# Side-chain replacements in a minibinder against a UspA domain protein

A binder at this site on a UspA domain protein from Micrococcaceae has to complement several kinds of chemistry at once. The edge of a β-strand offers backbone hydrogen bonds, the neighbouring helices expose nonpolar side chains, and charged residues line the rim.

Target sequence: MNTEERIVVGVDGSEFSTAALQLAGRMARSLNAPLEIITCLGTSDFYLASHMPAGRVPSMEELEETAKRLVDQAVERAFGAEPPARLSRTVKFGPPAKTLVDESRDAQLLVVGRRGEGGFLTQVMGSVSGACAAHAHCPVLVVGQDSKVAEPEPGPTSG

Starting minibinder, 64 residues: QRFGFGPPRPRVSQLPGFRPDDPILRGVEVILPADRESALRVLAALTGSEEAAERFLDELEAAA

Folding the sequences together gives this model.
Amino acid sequence: MNTEERIVVGVDGSEFSTAALQLAGRMARSLNAPLEIITCLGTSDFYLASHMPAGRVPSMEELEETAKRLVDQAVERAFGAEPPARLSRTVKFGPPAKTLVDESRDAQLLVVGRRGEGGFLTQVMGSVSGACAAHAHCPVLVVGQDSKVAEPEPGPTSG
Amino acid sequence: QRFGFGPPRPRVSQLPGFRPDDPILRGVEVILPADRESALRVLAALTGSEEAAERFLDELEAAA
């Protein structure tokens, strides 16, 4: 098939990213679709900045490298040894809400977490999930804290 | 056109005819698209039941 639409999952490297990735991977398998992980960098990227060495103003390149590292960790937690066969990772620069809404035009499904970090923000609908709910051009799945992280399924030839 | 209503925000466990047997589906909120075909495809894949997905969309439209 030469017109398969992708599934997009927005990931910010938080603990909610694992459940979102697992659901997105399950949907990619069920829909036989490629899965693209999109991580957005912006000026208010507080969670990502907290994983940088203190006392430096990070460059865009450093933020991108840090985002890629956090995404790789989330992929490892979500899928272990069995990542989706057609998985890609993309860092985008710009406001996360607008970026994901724009990306939804070419996606069959958008998956986002309710909030992208733990602690005091876990019970508040984030601006990203709210904007996606109002403006996305495809169906949206919002993964909250009530979703349980499932262990990755072993391969058919596990030994 | 679209379904003629704003984006609904139902949790999967609140969808008629769906069974939240899968723990990863607990607490998932679904925002449906304007076109029925896309909504049906996603809901059927999410729940594993094309029949339940169609029934849900029929009920959603009839509630207007």

In the starting design, binder residues 29 to 31 paired with the target strand running from V140 to V142. The preceding binder loop lay against target Q22, L23 and R26, and a binder helix covered target M27, L31 and L109. All structures were computed, and every statement about binding rests on prediction rather than measurement. Each variant was built on the baseline, the best design up to that point, and replacements always refer to the binder.

## P7R + I24L + T47V

This variant was classified as enhancing predicted affinity. Binder P7 had made no lasting contact, whereas R7 hydrogen-bonded to the backbone of target C132, A133 and A136, at a helix end where carbonyls can accept bonds from arginine. L24 kept the isoleucine's contacts with target Q22, L23 and S147 and also reached A19. Position 47, in the binder helix, stayed off the interface. Either new contact may have helped, and all three replacements entered the baseline.

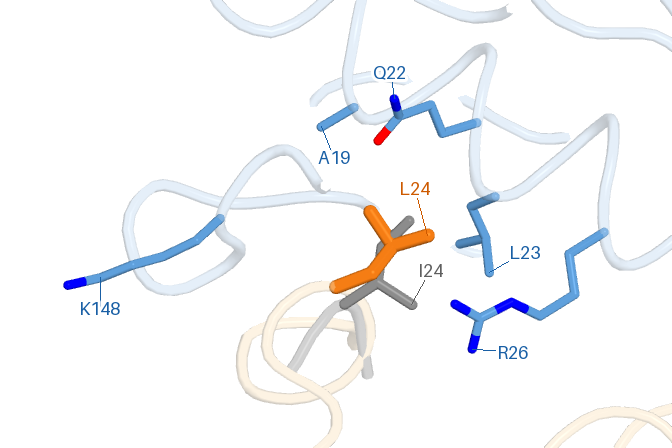
I24L beside target A19, Q22, L23, R26 and K148, with the old side chain in gray, the new one in orange and target residues in blue. In every panel, a dashed line is a polar contact in that particular model; the text follows the consensus of the predictions, so the two can differ.

## S13E + G48R

Of the baseline and the S13E + G48R variant, the better predicted binder was the variant. Neither serine nor glutamate at loop position 13 engaged the target, and R48 brought a positive charge near target R26, which would ordinarily be unfavourable. The contacts did not explain the gain. Both replacements were carried forward.

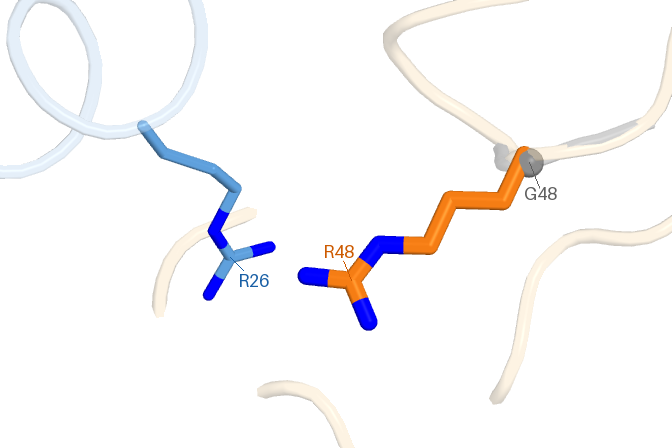
G48R beside target R26.

## I31M + R41Y

Put simply, I31M + R41Y was predicted to make the binder hold the target far less tightly. On the pairing strand, M31 kept the backbone bond to target V140 and the packing on V140 and V142, but lost the isoleucine's contacts with C132 and A133. In the helix, Y41 met target L31, as arginine had, and also M1. A flexible methionine may have fitted poorly, but the tyrosine could equally have been responsible. The baseline stood.

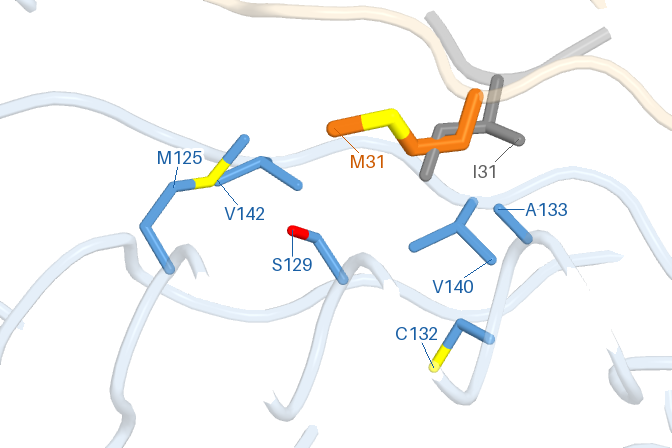
I31M among target M125, S129, C132, A133, V140 and V142.

## I31A

The I31A variant was about the same as the baseline in predicted binding. Alanine gave up target C132 and V142 while still lying against A133 and V140 and bonding to the V140 backbone. The bulk of isoleucine therefore seemed dispensable, and losing C132 alone was unlikely to account for the previous result. I31 was retained.

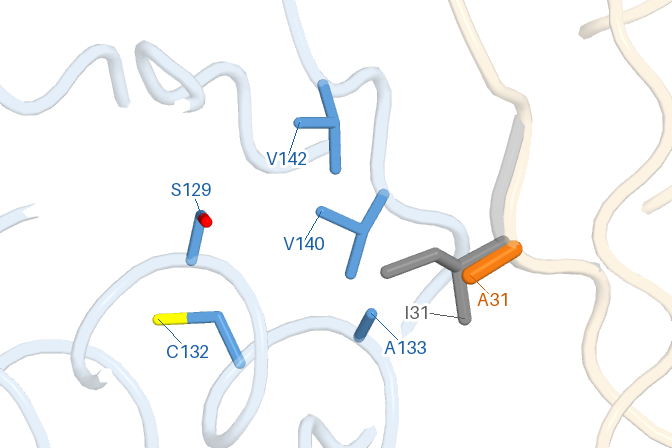
I31A among target S129, C132, A133, V140 and V142.

## E29L + R41D

The computed classification of E29L + R41D was affinity-reducing. L29 preserved the strand's backbone bond to target V142 but could not form the glutamate's salt bridge with R114. The short D41 only grazed target M1 and L31, where arginine's long aliphatic stem had rested on L31. Binder I31 also lost target V142. Either replacement could have been costly, and neither was kept.

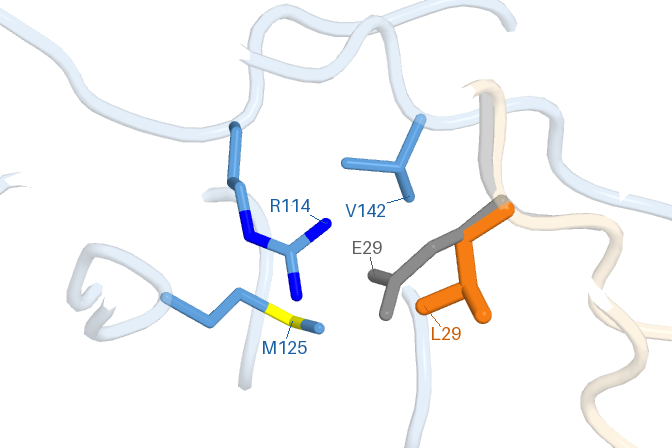
E29L beside target R114, M125 and V142.

## L24F

Between the baseline and L24F, the prediction favoured the baseline. Leucine had nestled among A19, Q22, L23 and R26 on the target helix, whereas phenylalanine kept only Q22. A new backbone hydrogen bond between binder L46 and target R26 did not compensate. This lone replacement suggested that the groove suited a branched aliphatic side chain better than a broad, rigid ring.

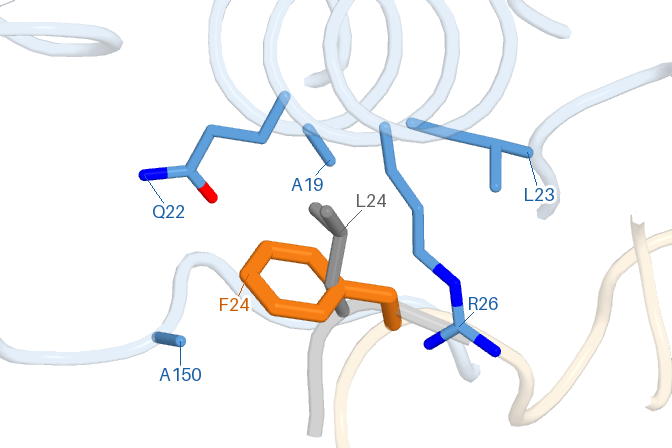
L24F beside target A19, Q22, L23, R26 and A150.

## Q14G + L24P + V42L

Together, these replacements loosened predicted binding and were discarded. P24 withdrew from the target helix, and L42 kept target L109 but lost P139; position 14 made no contact in either form. The pose shifted, breaking the salt bridges from binder R11 and D22 to target D146 and R26, respectively. Binder I31 lost target V142, while R48 settled against target R26. Vacating the groove at position 24 was a plausible cause, though not an isolated one.

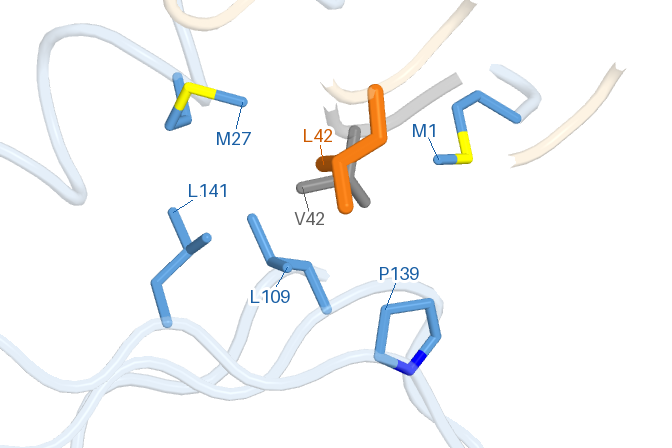
V42L beside target M1, M27, L109, P139 and L141.

## L25D

The L25D variant was a weaker predicted binder than the baseline. Leucine at this loop position had only brushed target L23 and R26, while aspartate formed a salt bridge with R26. Backbone hydrogen bonds also appeared from binder G27 to target R114 and from binder L46 to target R26, but binder L24 no longer rested on that arginine. The added polar contacts may not have repaid the disturbed packing and the cost of desolvating a charge. L25 stayed.

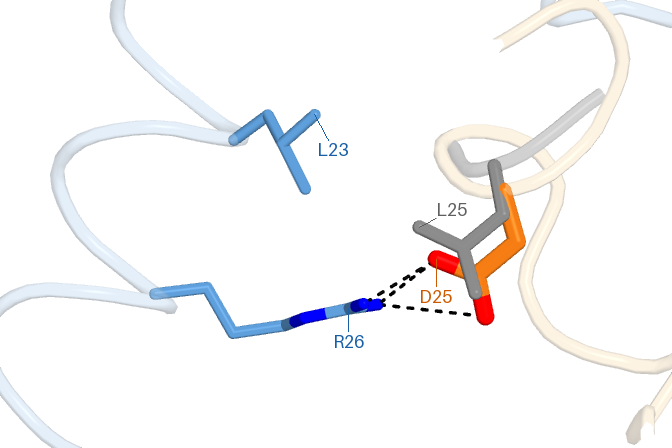
L25D beside target L23 and R26.

## L24I + R41W + V42I

This combination was classed as lowering predicted affinity and was not adopted. Returning to isoleucine at position 24 kept target Q22 and L23 but surrendered A19 and R26. W41 added target M1 to the contact with L31, I42 matched valine's contacts with target L109 and P139, and binder I31 lost target V142. The result was consistent with a preference for leucine at 24, although the larger helix residues may have contributed.

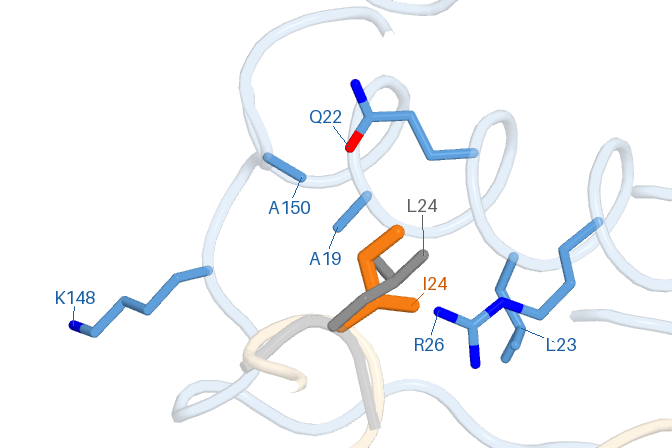
L24I beside target A19, Q22, L23, R26, K148 and A150.

## E29M + R41M + L46V

Of this variant and the baseline, the baseline was expected to bind better and was retained. M29 kept the backbone bond to target V142 without the salt bridge to R114, and binder R11 lost its bridge to target D146. M41 touched target M1 and L31, and V46 still reached M27 and L141. With the nonpolar partners preserved, the lost charge pairs offered one possible explanation.

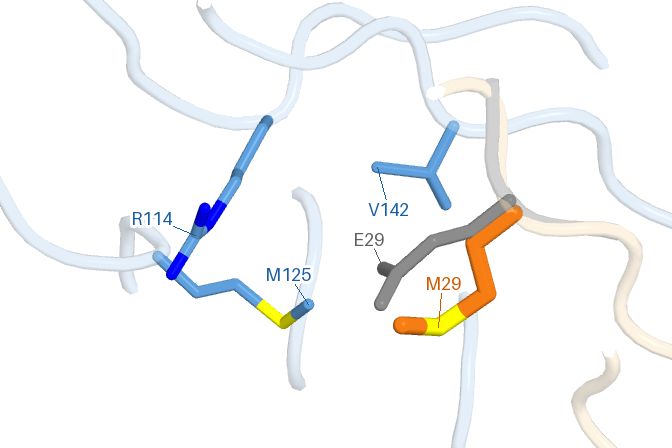
E29M beside target R114, M125 and V142.

## P10F

In plain terms, P10F made the modelled binder stick more tightly. Neither residue at this position in the binder's first strand touched the target consistently, and the only change elsewhere was that binder I31 lost target V142. The contacts thus gave no explanation, though removing a proline may have allowed a more regular strand. F10 joined the baseline.

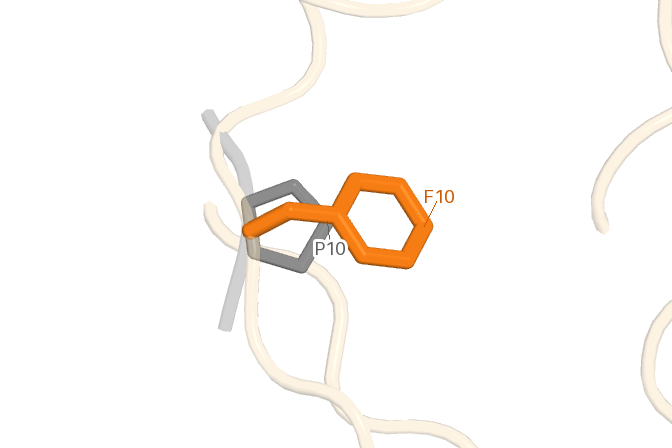
P10F, with no target residue near enough to be drawn.

## G27S + L32Y

The G27S + L32Y variant was predicted to be a much weaker binder than the baseline. Glycine had scarcely met target V142 and G144, whereas S27 bonded to the G144 backbone and to S147, and lay against G144 and D146. Y32 rested on target P139, which leucine had only skimmed. Binder R7 gained target H135, and L24 a backbone bond to S147. These additions did not explain the decline; the loop may have needed a conformation favoured by glycine. Both replacements were dropped.

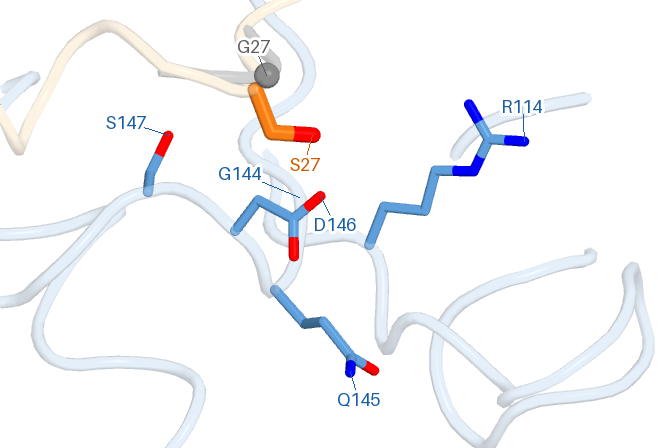
G27S beside target R114, G144, Q145, D146 and S147.

## L25F + V30S

This pair was classified as strongly reducing computed affinity and was set aside. F25 only grazed target R26. S30 made a backbone bond to target V142 but lost valine's packing on L141, and the pose moved. Binder G27 and E29 engaged target G144, while D22 lost its salt bridge to target R26. Binder L24 left target A19 and Q22, gaining a backbone bond to R26. A polar side chain over L141 may have unsettled the interface, but F25 was not tested separately.

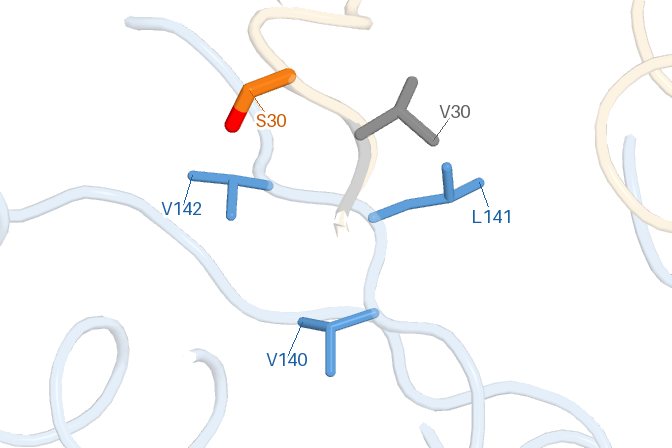
V30S beside target V140, L141 and V142.

## F3L + P8V + A34P

Compared with the baseline, this variant was the better predicted binder, and it became the new baseline. Loop positions 3 and 34 and strand position 8 made no persistent target contact before or after. Nearby, however, binder R7 gained packing on target H135, and binder L32 on P139. The benefit was presumably indirect, perhaps through a better-positioned backbone, and could not be assigned to one replacement.

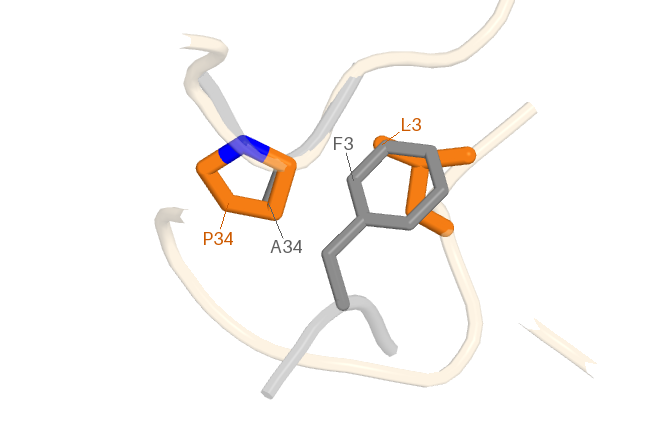
F3L and A34P, with the old binder superimposed on the new pose and no target residue near enough to be drawn.

## Q1H + F5W + F18Y

These replacements left the binder's predicted grip essentially as before. All three lay in loops and had no stable contact with the target in either form, which probably explained the tolerance. The baseline was unchanged.

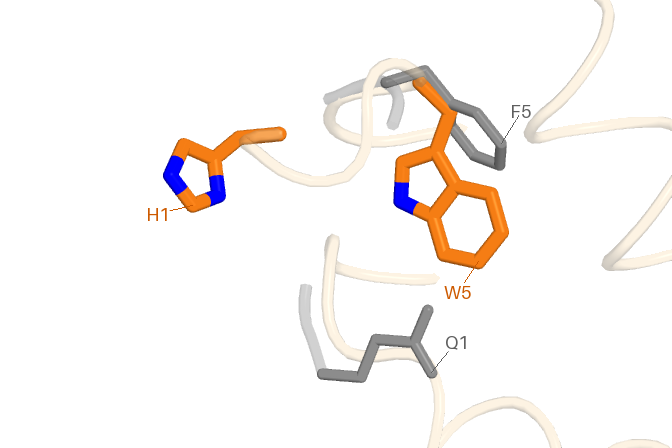
Q1H and F5W, with the old binder superimposed on the new pose and no target residue near enough to be drawn.

## R7A + E29D + P33Q

This variant was comparable to the baseline in predicted binding and did not displace it. A7 only brushed target A133, giving up arginine's bonds to the A133, A134 and A136 backbone and its packing on A134 and H135. D29 kept the backbone bond to target V142, added packing there, and formed a salt bridge with R114 that E29 no longer made in this baseline. Q33 kept target C138 and traded P139 for a bond to the A136 backbone; binder L32 also lost P139. Gains may have offset losses, or these contacts may have mattered little.

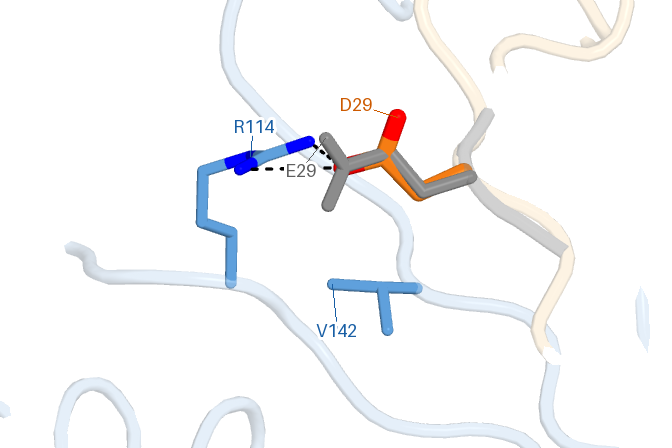
E29D beside target R114 and V142.

## F5W + L40H

The predicted classification of F5W + L40H was affinity-neutral. Neither loop position 5 nor helix position 40 engaged the target before or after, so little change was to be expected. Neither replacement was carried forward.

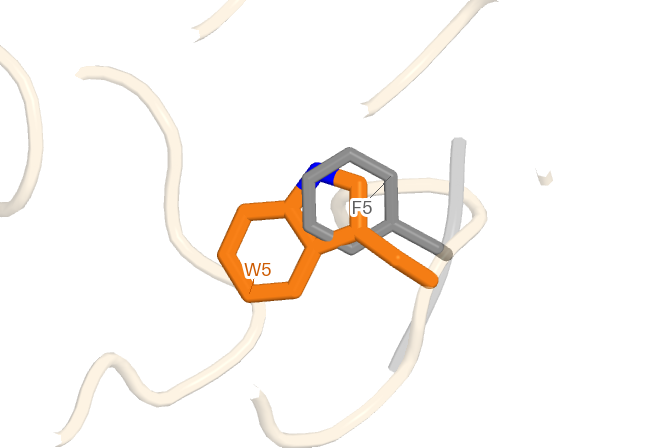
F5W, with no target residue near enough to be drawn.

## L24D + R26E + V42L

Of the baseline and this variant, the stronger computed binder was the baseline. D24 exchanged leucine's packing along the target helix for a salt bridge with target R26. Binder R26 had lightly touched target D146, and E26 lost that contact. L42 kept target L109 and P139. Binder R41 gained a salt bridge with target E5, but binder L32, A45 and L46 lost target P139, M27 and L141, respectively. As with L25D, new charge pairing apparently failed to make up for lost packing.

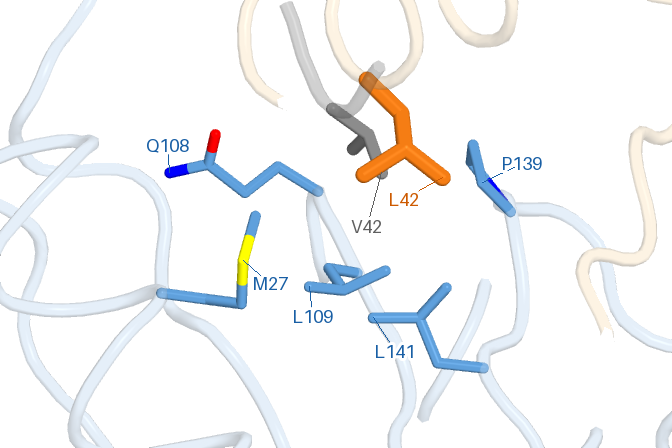
V42L beside target M27, Q108, L109, P139 and L141.

## The resulting design and the preferences of the site

The best design overall was the baseline reached with F3L + P8V + A34P, which also carried P7R, P10F, S13E, I24L, T47V and G48R. It was predicted to bind far better than the starting design, with a confidently modelled interface.

Final sequence: QRLGFGRVRFRVEQLPGFRPDDPLLRGVEVILPPDRESALRVLAALVRSEEAAERFLDELEAAA

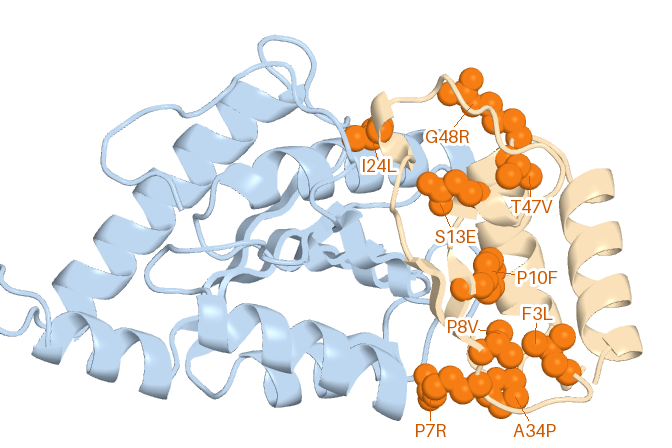
The whole final complex, with the target in pale blue, the binder in pale orange and side chains that differ from the start as orange spheres.

The predictions favoured a binder strand bonded through positions 29 and 31 to the backbone of target V142 and V140, surrounded by nonpolar packing. Binder V28, V30 and L46 covered target L141; L32, P33 and V42 covered P139; and R41, A45 and L46 lay over M27 and L31. The clearest side-chain preference was for leucine at binder position 24, against target A19, Q22, L23 and R26. Position 31 accepted isoleucine or alanine, and an acidic residue at 29 appeared to suit the neighbourhood of target R114. Binder R7 bonded to a target helix end, although its loss was tolerated alongside other changes. Away from the interface, replacing proline in the binder's first strand accompanied predicted gains.

The predictions disfavoured an aromatic ring at binder position 24 and aspartate at 25, and more generally the exchange of packing for salt bridges to target R26. Every variant that replaced binder G27, V30, R41 or V42 also fared worse, as did the one carrying I31M, but these were combined changes and support only caution at those positions.